A binder for this site on acyl carrier protein phosphodiesterase from Reinekea faced a mixed chemical problem: it had to cover aromatic and aliphatic patches while accommodating the arginines and aspartates around them. The starting point was a helical minibinder of 64 residues.

Target sequence: MNFLGHCLFSDDTPAALAGSLWPDFARRPAEGTCSASFFSHFDRHQYIDRLTDNSEILLPVREQLRPVFRKTTPVIIDMMLDHHIAIHWRNYHSLPLEQFSNAAYAKIAAFDELPAPERLQRTLSSMMQYDWFVGYRSRKGIHNALLGVARRVRFQNPIEQNAPLAIDWTYDFESTLDQYIDMLRSHI

Starting binder: MRSVDDLSDEDLRAFLDELFQAAMAAAFGDPVSFDDLVDDVVDYFSDKGLDYSSDDIRSLLPDD

The predicted pose of the binder on its target:
């Protein structure tokens, strides 16, 4: 999952939300430096990523993508999940997405148990200014992000010419992605 | 480092995740400069215990 998915599965506090994103920006802090809530959500992020990569529920999705996306398949599935969550947001949360996202950004910014890494501060500022979570709903936004990945690597990769297919497969696998999210909600 | 084939599957995943963050920023109107992208990838790998040089990371990116 990407940032929206990890925030959806977080408790609604600064420590929980900051912990849920922290693994993408820094290593695990030393024991005793942060609250139990921060560490449990740091570890939950890692657990969710392992489940997403290994769940049998997503096996049909992996089998469909792997011949086309090869080694990039896990990154494409992460994008598909966050795009699906944003489109079908009302299935998963009672607040409108814009209200949830603004509250989540503000809580991550309010986290004060550790200094935020410079990359996290920069990313969070961009997320707040441009409302990335609402942007995850946009087909055009996701397509441009995929093109941006494809154009930032020197090696041959399948993403640029197949980006529309990845997005259309998000819709074709709607029930499978929903089943996976419901499984996560019962285990978290 | 001379090619992506020198990366393990885990390291390749980490590299693509960082590129996706930069691509998201650019897609929403806040592009990261080429030099900042190199530094971000080096720092992200260092946080994972991976010691790649700036020159190694530049070799994986298109020419500026």
């Amino acid at each position: 999952m990407n940032f929206l998915g990890h925030c959806l599965f977080s408790d609604d506090t600064p420590a929980a939300l900051a912990g849920s994103l922290w693994p993408d920006f820094a290593r695990r802090p030393a024991e005793g430096t942060c609250s139990a809530s921060f560490f449990s959500h740091f570890d939950r992020h890692q657990y969710i990523d392992r489940l997403t990569d290994n769940s049998e529920i997503l096996l049909p999705v992996r089998e469909q993508l792997r011949p086309v996306f090869r080694k990039t398949t896990p990154v494409i599935i992460d994008m598909m999940l966050d795009h699906h969550i944003a489109i079908h947001w009302r299935n998963y949360h009672s607040l409108p997405l814009e209200q949830f996202s603004n509250a989540a950004y503000a809580k991550i910014a309010a986290f004060d148990e550790l200094p935020a890494p410079e990359r996290l501060q920069r990313t969070l500022s961009s997320m707040m200014q441009y409302d990335w979570f609402v942007g995850y709903r946009s087909r055009k936004g996701i397509h441009n992000a995929l093109l941006g990945v494809a154009r930032r690597v020197r090696f041959q990769n399948p993403i640029e010419q197949n980006a529309p297919l990845a997005i259309d497969w998000t819709y074709d696998f709607e029930s499978t992605l929903d089943q996976y999210i419901d499984m996560l909600r019962s285990h978290i | 480092m001379r090619s992506v084939d020198d990366l393990s599957d885990e390291d390749l995943r980490a590299f693509l995740d960082e590129l996706f963050q930069a691509a998201m920023a650019a897609a929403f109107g806040d592009p990261v400069s080429f030099d900042d992208l190199v530094d971000d990838v080096v720092d992200y790998f260092s946080d994972k215990g991976l010691d790649y040089s700036s020159d190694d990371i530049r070799s994986l990116l298109p020419d500026d």

All structures and outcomes described here came from computational prediction, not from laboratory measurement.

The binder's first helix lay along the site, with L16, F20 and M24 against nonpolar target side chains and R13 paired with the target's D53 and D78. Its second helix reached the target's R119 and R27, and its tail ran beside the target's R152 to R154. This design served as the initial lead.

The first variant, G29F, replaced a loop glycine whose backbone hydrogen-bonded to the target's Y130. The swap was predicted to weaken binding. The new ring rested against the target's Y130 and W132, but the backbone bond disappeared, binder F28 lost W132, and binder D30 lost S126 and Y130. The added bulk probably disturbed a loop that already fitted.

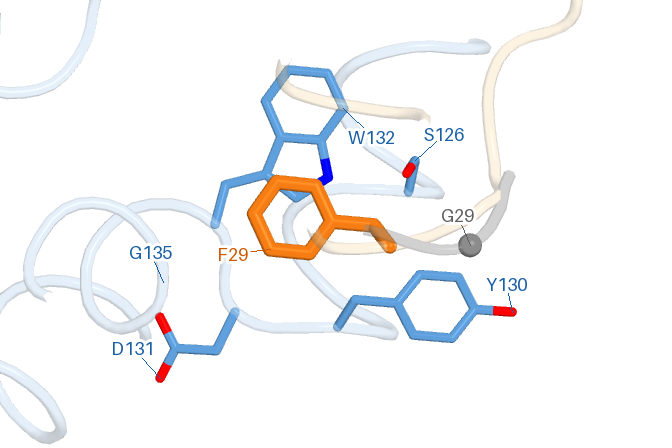
G29F near the target's Y130 and W132, with the old side chain in gray, the new one in orange and target residues in blue. In every panel, a dashed line is a polar contact in that particular model; the text follows the consensus of the predictions, so the two can differ.

E18I changed a first-helix glutamate that formed a salt bridge with the target's R119. Predicted affinity increased, and this became the current lead. Isoleucine packed against the same arginine. Arginine has a hydrocarbon stretch beneath its charged tip, and covering it may have been worth more than an ion pair competing with water.

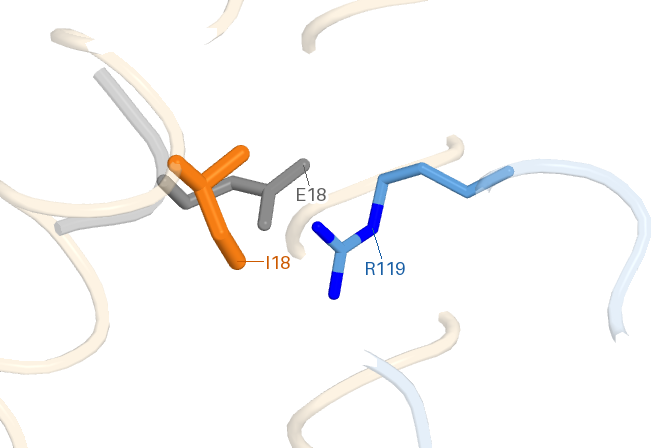
E18I beside the target's R119.

Y44K and D47T came together in the second helix, where Y44 touched the target's F25 and D47 held the target's R27 through hydrogen bonds, packing and a salt bridge. Predicted binding was essentially unchanged, so the lead stayed. K44 formed a salt bridge with the target's D24, while T47 rested on the target's A26. Gains and losses may have cancelled, although neither swap was tested alone.

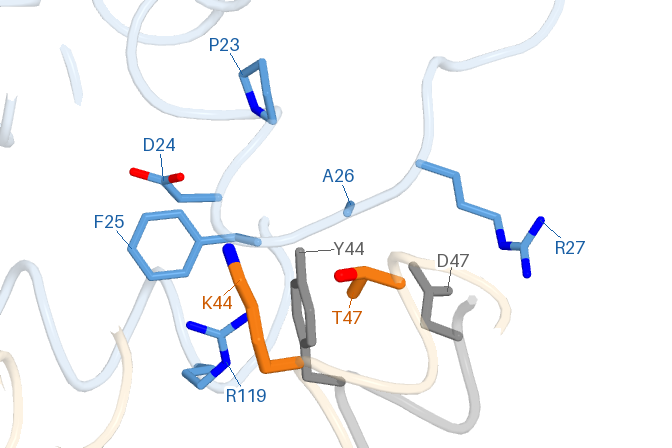
Y44K and D47T near the target's D24, F25, A26 and R27.

I18Q put glutamine in place of the isoleucine lying against the target's R119. This variant came out behind in the prediction and was dropped. Glutamine hydrogen-bonded to R119 instead. With both glutamate and glutamine trailing isoleucine, the position appeared to prefer nonpolar contact to polar pairing.

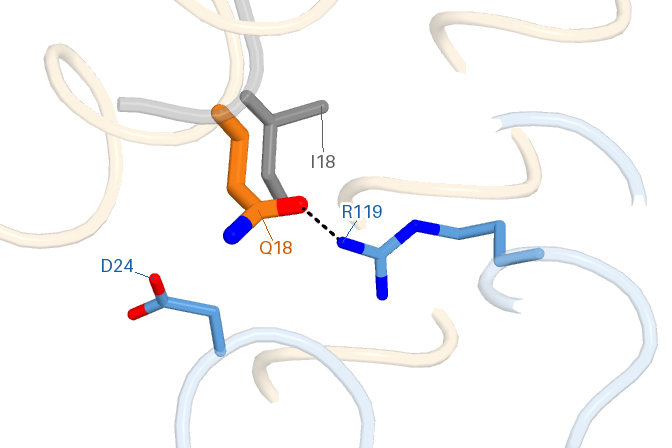
I18Q with the target's D24 and R119.

D30N was paired with S59T. The loop residue D30 hydrogen-bonded to the target's S126 and touched Y130, while S59, in the third helix, made a backbone hydrogen bond to the target's R154. The modelled interface deteriorated, and the lead was retained. T59 preserved its bond, whereas N30 kept Y130 but lost S126. That loss was a plausible cause, though a cost from threonine could not be excluded.

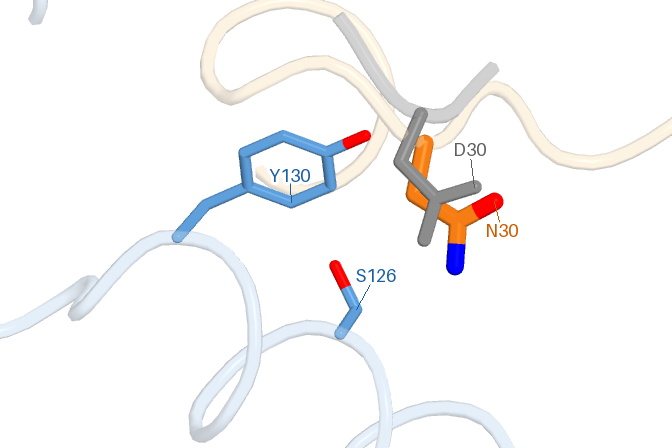
D30N beside the target's S126 and Y130.

The next variant combined A22P, at a first-helix alanine that only grazed the target's R152, with L61E, at a tail leucine whose backbone bonded to the target's R154. The predicted effect was strongly negative, and both were discarded. No reliable binding arrangement emerged, so there were no new contacts to interpret. Proline lacks the amide hydrogen that a helix needs and may have distorted the main binding helix, but the glutamate could also have contributed.

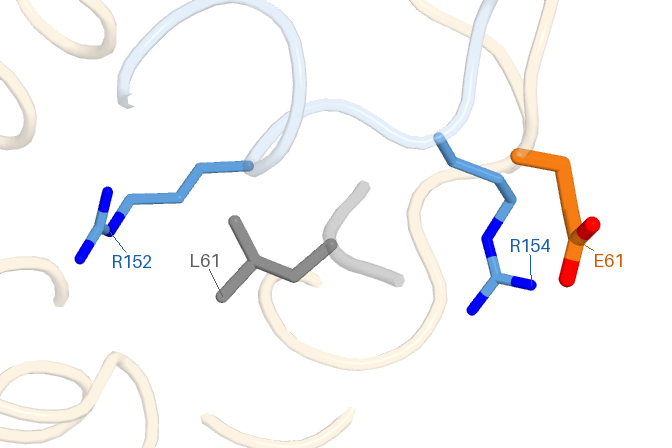
L61E near the target's R152 and R154, with the variant overlaid on the earlier design's pose.

A26Q and D63E altered an alanine at the fringe of the target's R152 and a tail aspartate salt-bridged to the target's R154. The pair came out about level in the prediction and was not kept. Q26 packed against R152 and hydrogen-bonded to it, while E63 hardly reached R154. One polar contact may simply have replaced another.

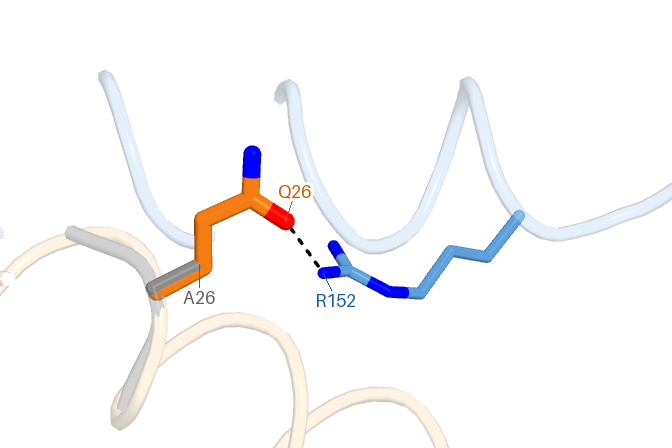
A26Q beside the target's R152.

L19F enlarged a first-helix leucine that leaned on the target's R152. Predicted affinity decreased, so leucine stayed. Phenylalanine touched both R152 and V153 of the target, and the binder's R58 lost a backbone bond to R154. The rigid ring may have nudged the binder's neighbouring C-terminal segment, but the contacts did not settle the cause.

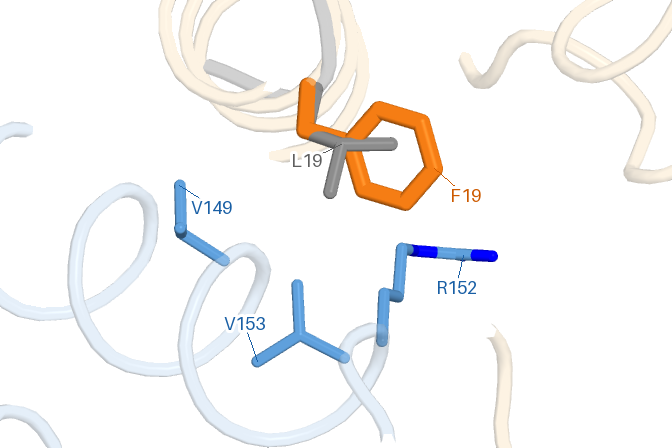
L19F among the target's V149, R152 and V153.

Q21D and Y44F were then tried together. In the current lead, Q21 touched the target's F3 and hydrogen-bonded to R119, and Y44 lay against the target's F25. The combination was predicted to strengthen binding and became the lead, with I18 carried along. D21 kept F3 and formed a salt bridge with R119, while F44 contacted the target's D24 as well as F25. The arginine now had both a nonpolar neighbour at binder position 18 and a charged partner at 21. That was a plausible benefit, although it could not be separated from the removal of the tyrosine hydroxyl.

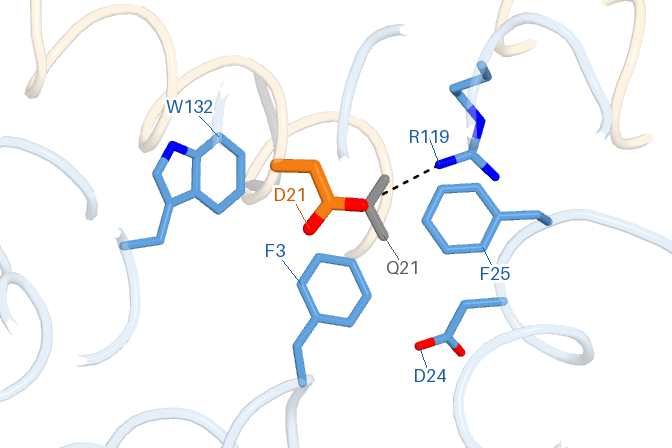
Q21D with the target's F3, D24, F25, R119 and W132.

L16K and R58W changed a first-helix leucine seated on the target's T72 and V75 and a third-helix arginine that had little contact with the target's R154. Predicted affinity fell sharply, and the lead stood. The variant could not be placed on the target with confidence. Forcing a charge into the leucine's largely nonpolar seat was a likely problem, though the bulky tryptophan might have shared the blame.

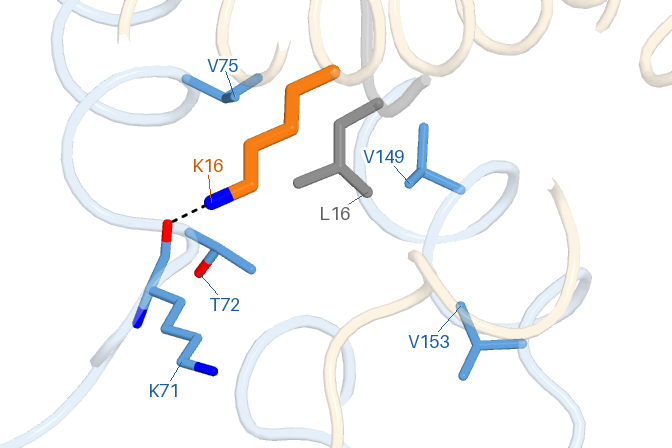
L16K near the target's K71, T72, V75, V149 and V153.

D63P removed the tail aspartate that paired with the target's R154. The predicted effect was neutral, and the swap was not adopted. Proline rested against R154 without an ion pair. As with the earlier glutamate, the result suggested that this salt bridge was dispensable.

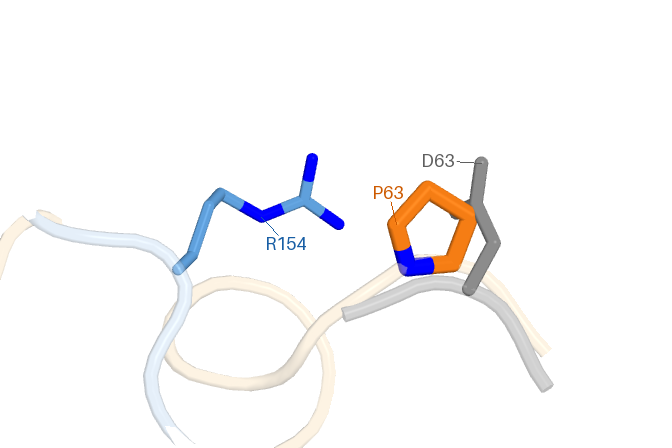
D63P beside the target's R154.

L60D replaced a third-helix leucine joined to the target's R154 by a hydrogen bond between their backbones. The modelled interface held about steady, leaving the lead in place. Aspartate kept that bond and touched the target's F155. The binder's N-terminus also gained contacts nearby, while its S59 lost a bond to R154. A main-chain interaction could explain why such different side chains were tolerated.

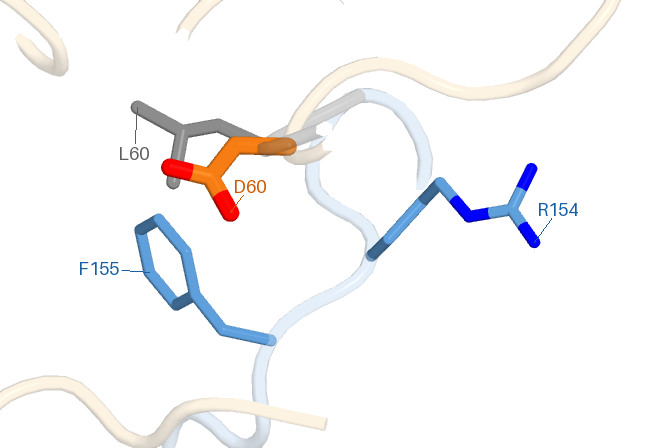
L60D near the target's R154 and F155.

A23I was combined with D47S. Binder A23 sat against the target's A145, G148 and V149, and D47 packed against and hydrogen-bonded to the target's R27. The variant came out far behind in the prediction and was set aside. I23 kept alanine's neighbours and added R152, but binder A27 lost the target's N144, and S47 retained only its backbone bond to R27. Isoleucine may have wedged apart two closely fitted helices. The earlier tolerance of threonine at position 47 supported that reading without proving it.

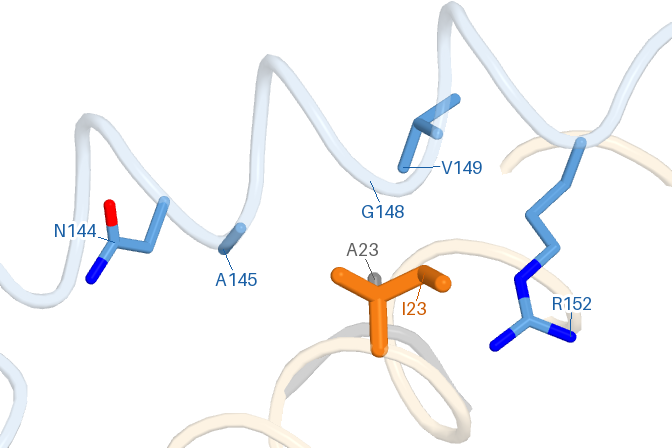
A23I against the target's N144, A145, G148, V149 and R152.

P62K and D64Q both changed the tail, where P62 touched the target's R152 and V153 and D64 had no stable partner. The modelled interface improved, and both swaps entered the current lead. K62 formed a backbone-to-backbone hydrogen bond with R152 and lay along R152, V153 and R154, while Q64 bonded to the backbone of the target's R151. Replacing proline supplied an amide hydrogen, which may have mattered more than placing a positive charge near arginines. The share due to each swap remained unknown.

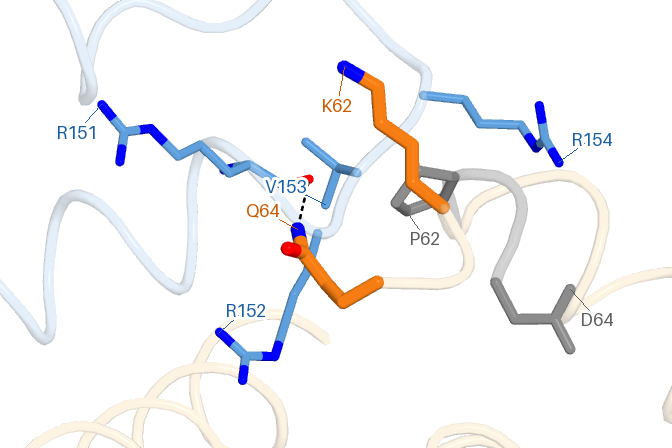
P62K and D64Q along the target's R151, R152, V153 and R154.

F20R exchanged a first-helix phenylalanine nestled among the target's M79, A145, L146 and V149. Predicted affinity barely moved, and phenylalanine was retained. Arginine contacted the target's N2, V75 and M79 and formed a salt bridge with D78. Its flexible chain apparently reached an acidic partner that offset the lost nonpolar packing.

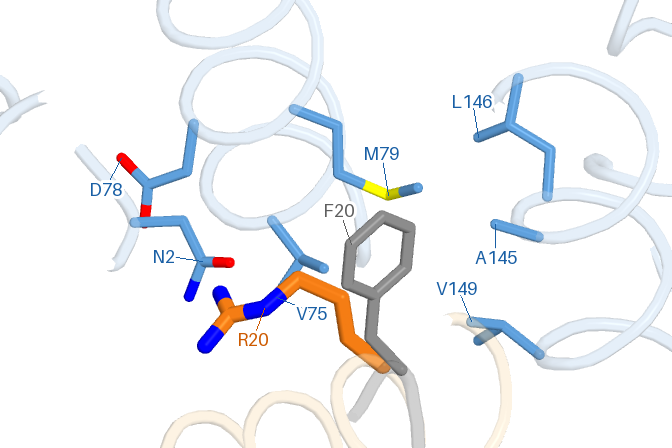
F20R among the target's N2, V75, D78, M79, A145, L146 and V149.

The best design overall carried E18I, Q21D, Y44F, P62K and D64Q. It came out far ahead of the starting binder in the prediction, with a confidently modelled interface.

Final binder: MRSVDDLSDEDLRAFLDILFDAAMAAAFGDPVSFDDLVDDVVDFFSDKGLDYSSDDIRSLLKDQ

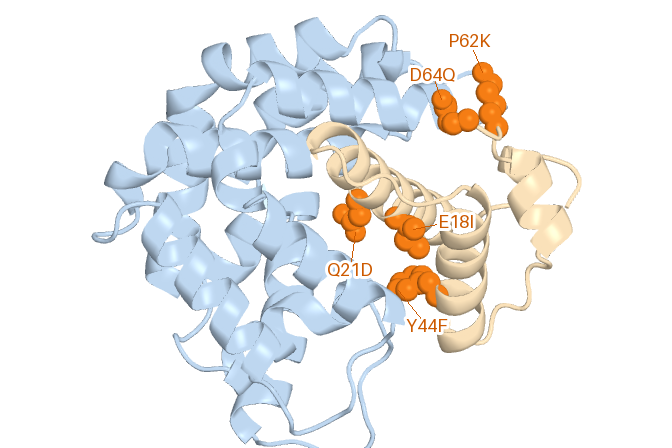
The final complex, with the target in pale blue, the binder in pale orange and side chains that differ from the start as orange spheres.

For this target, the predictions favored an unbroken first helix carrying a nonpolar side chain at binder position 16, leucine at 19 and a small residue at 23, opposite the target's A145 and G148. Binder M24 and F28 covered the aromatic patch around the target's W132, and R13 paired with its D53 and D78, though none was varied. The target's R119 was best served by nonpolar contact from position 18, with aspartate at 21 and phenylalanine at 44 favored as a pair. The predictions also favored keeping G29 and probably D30, and a tail able to hydrogen-bond to the target's backbone from R151 to R154. Positions 20, 60 and 63 tolerated quite different chemistry.

The predictions disfavored polar residues at binder position 18 and aromatic bulk at 19 or 29. Judging from paired swaps, charge at 16, proline at 22 and a larger side chain at 23 were also best avoided.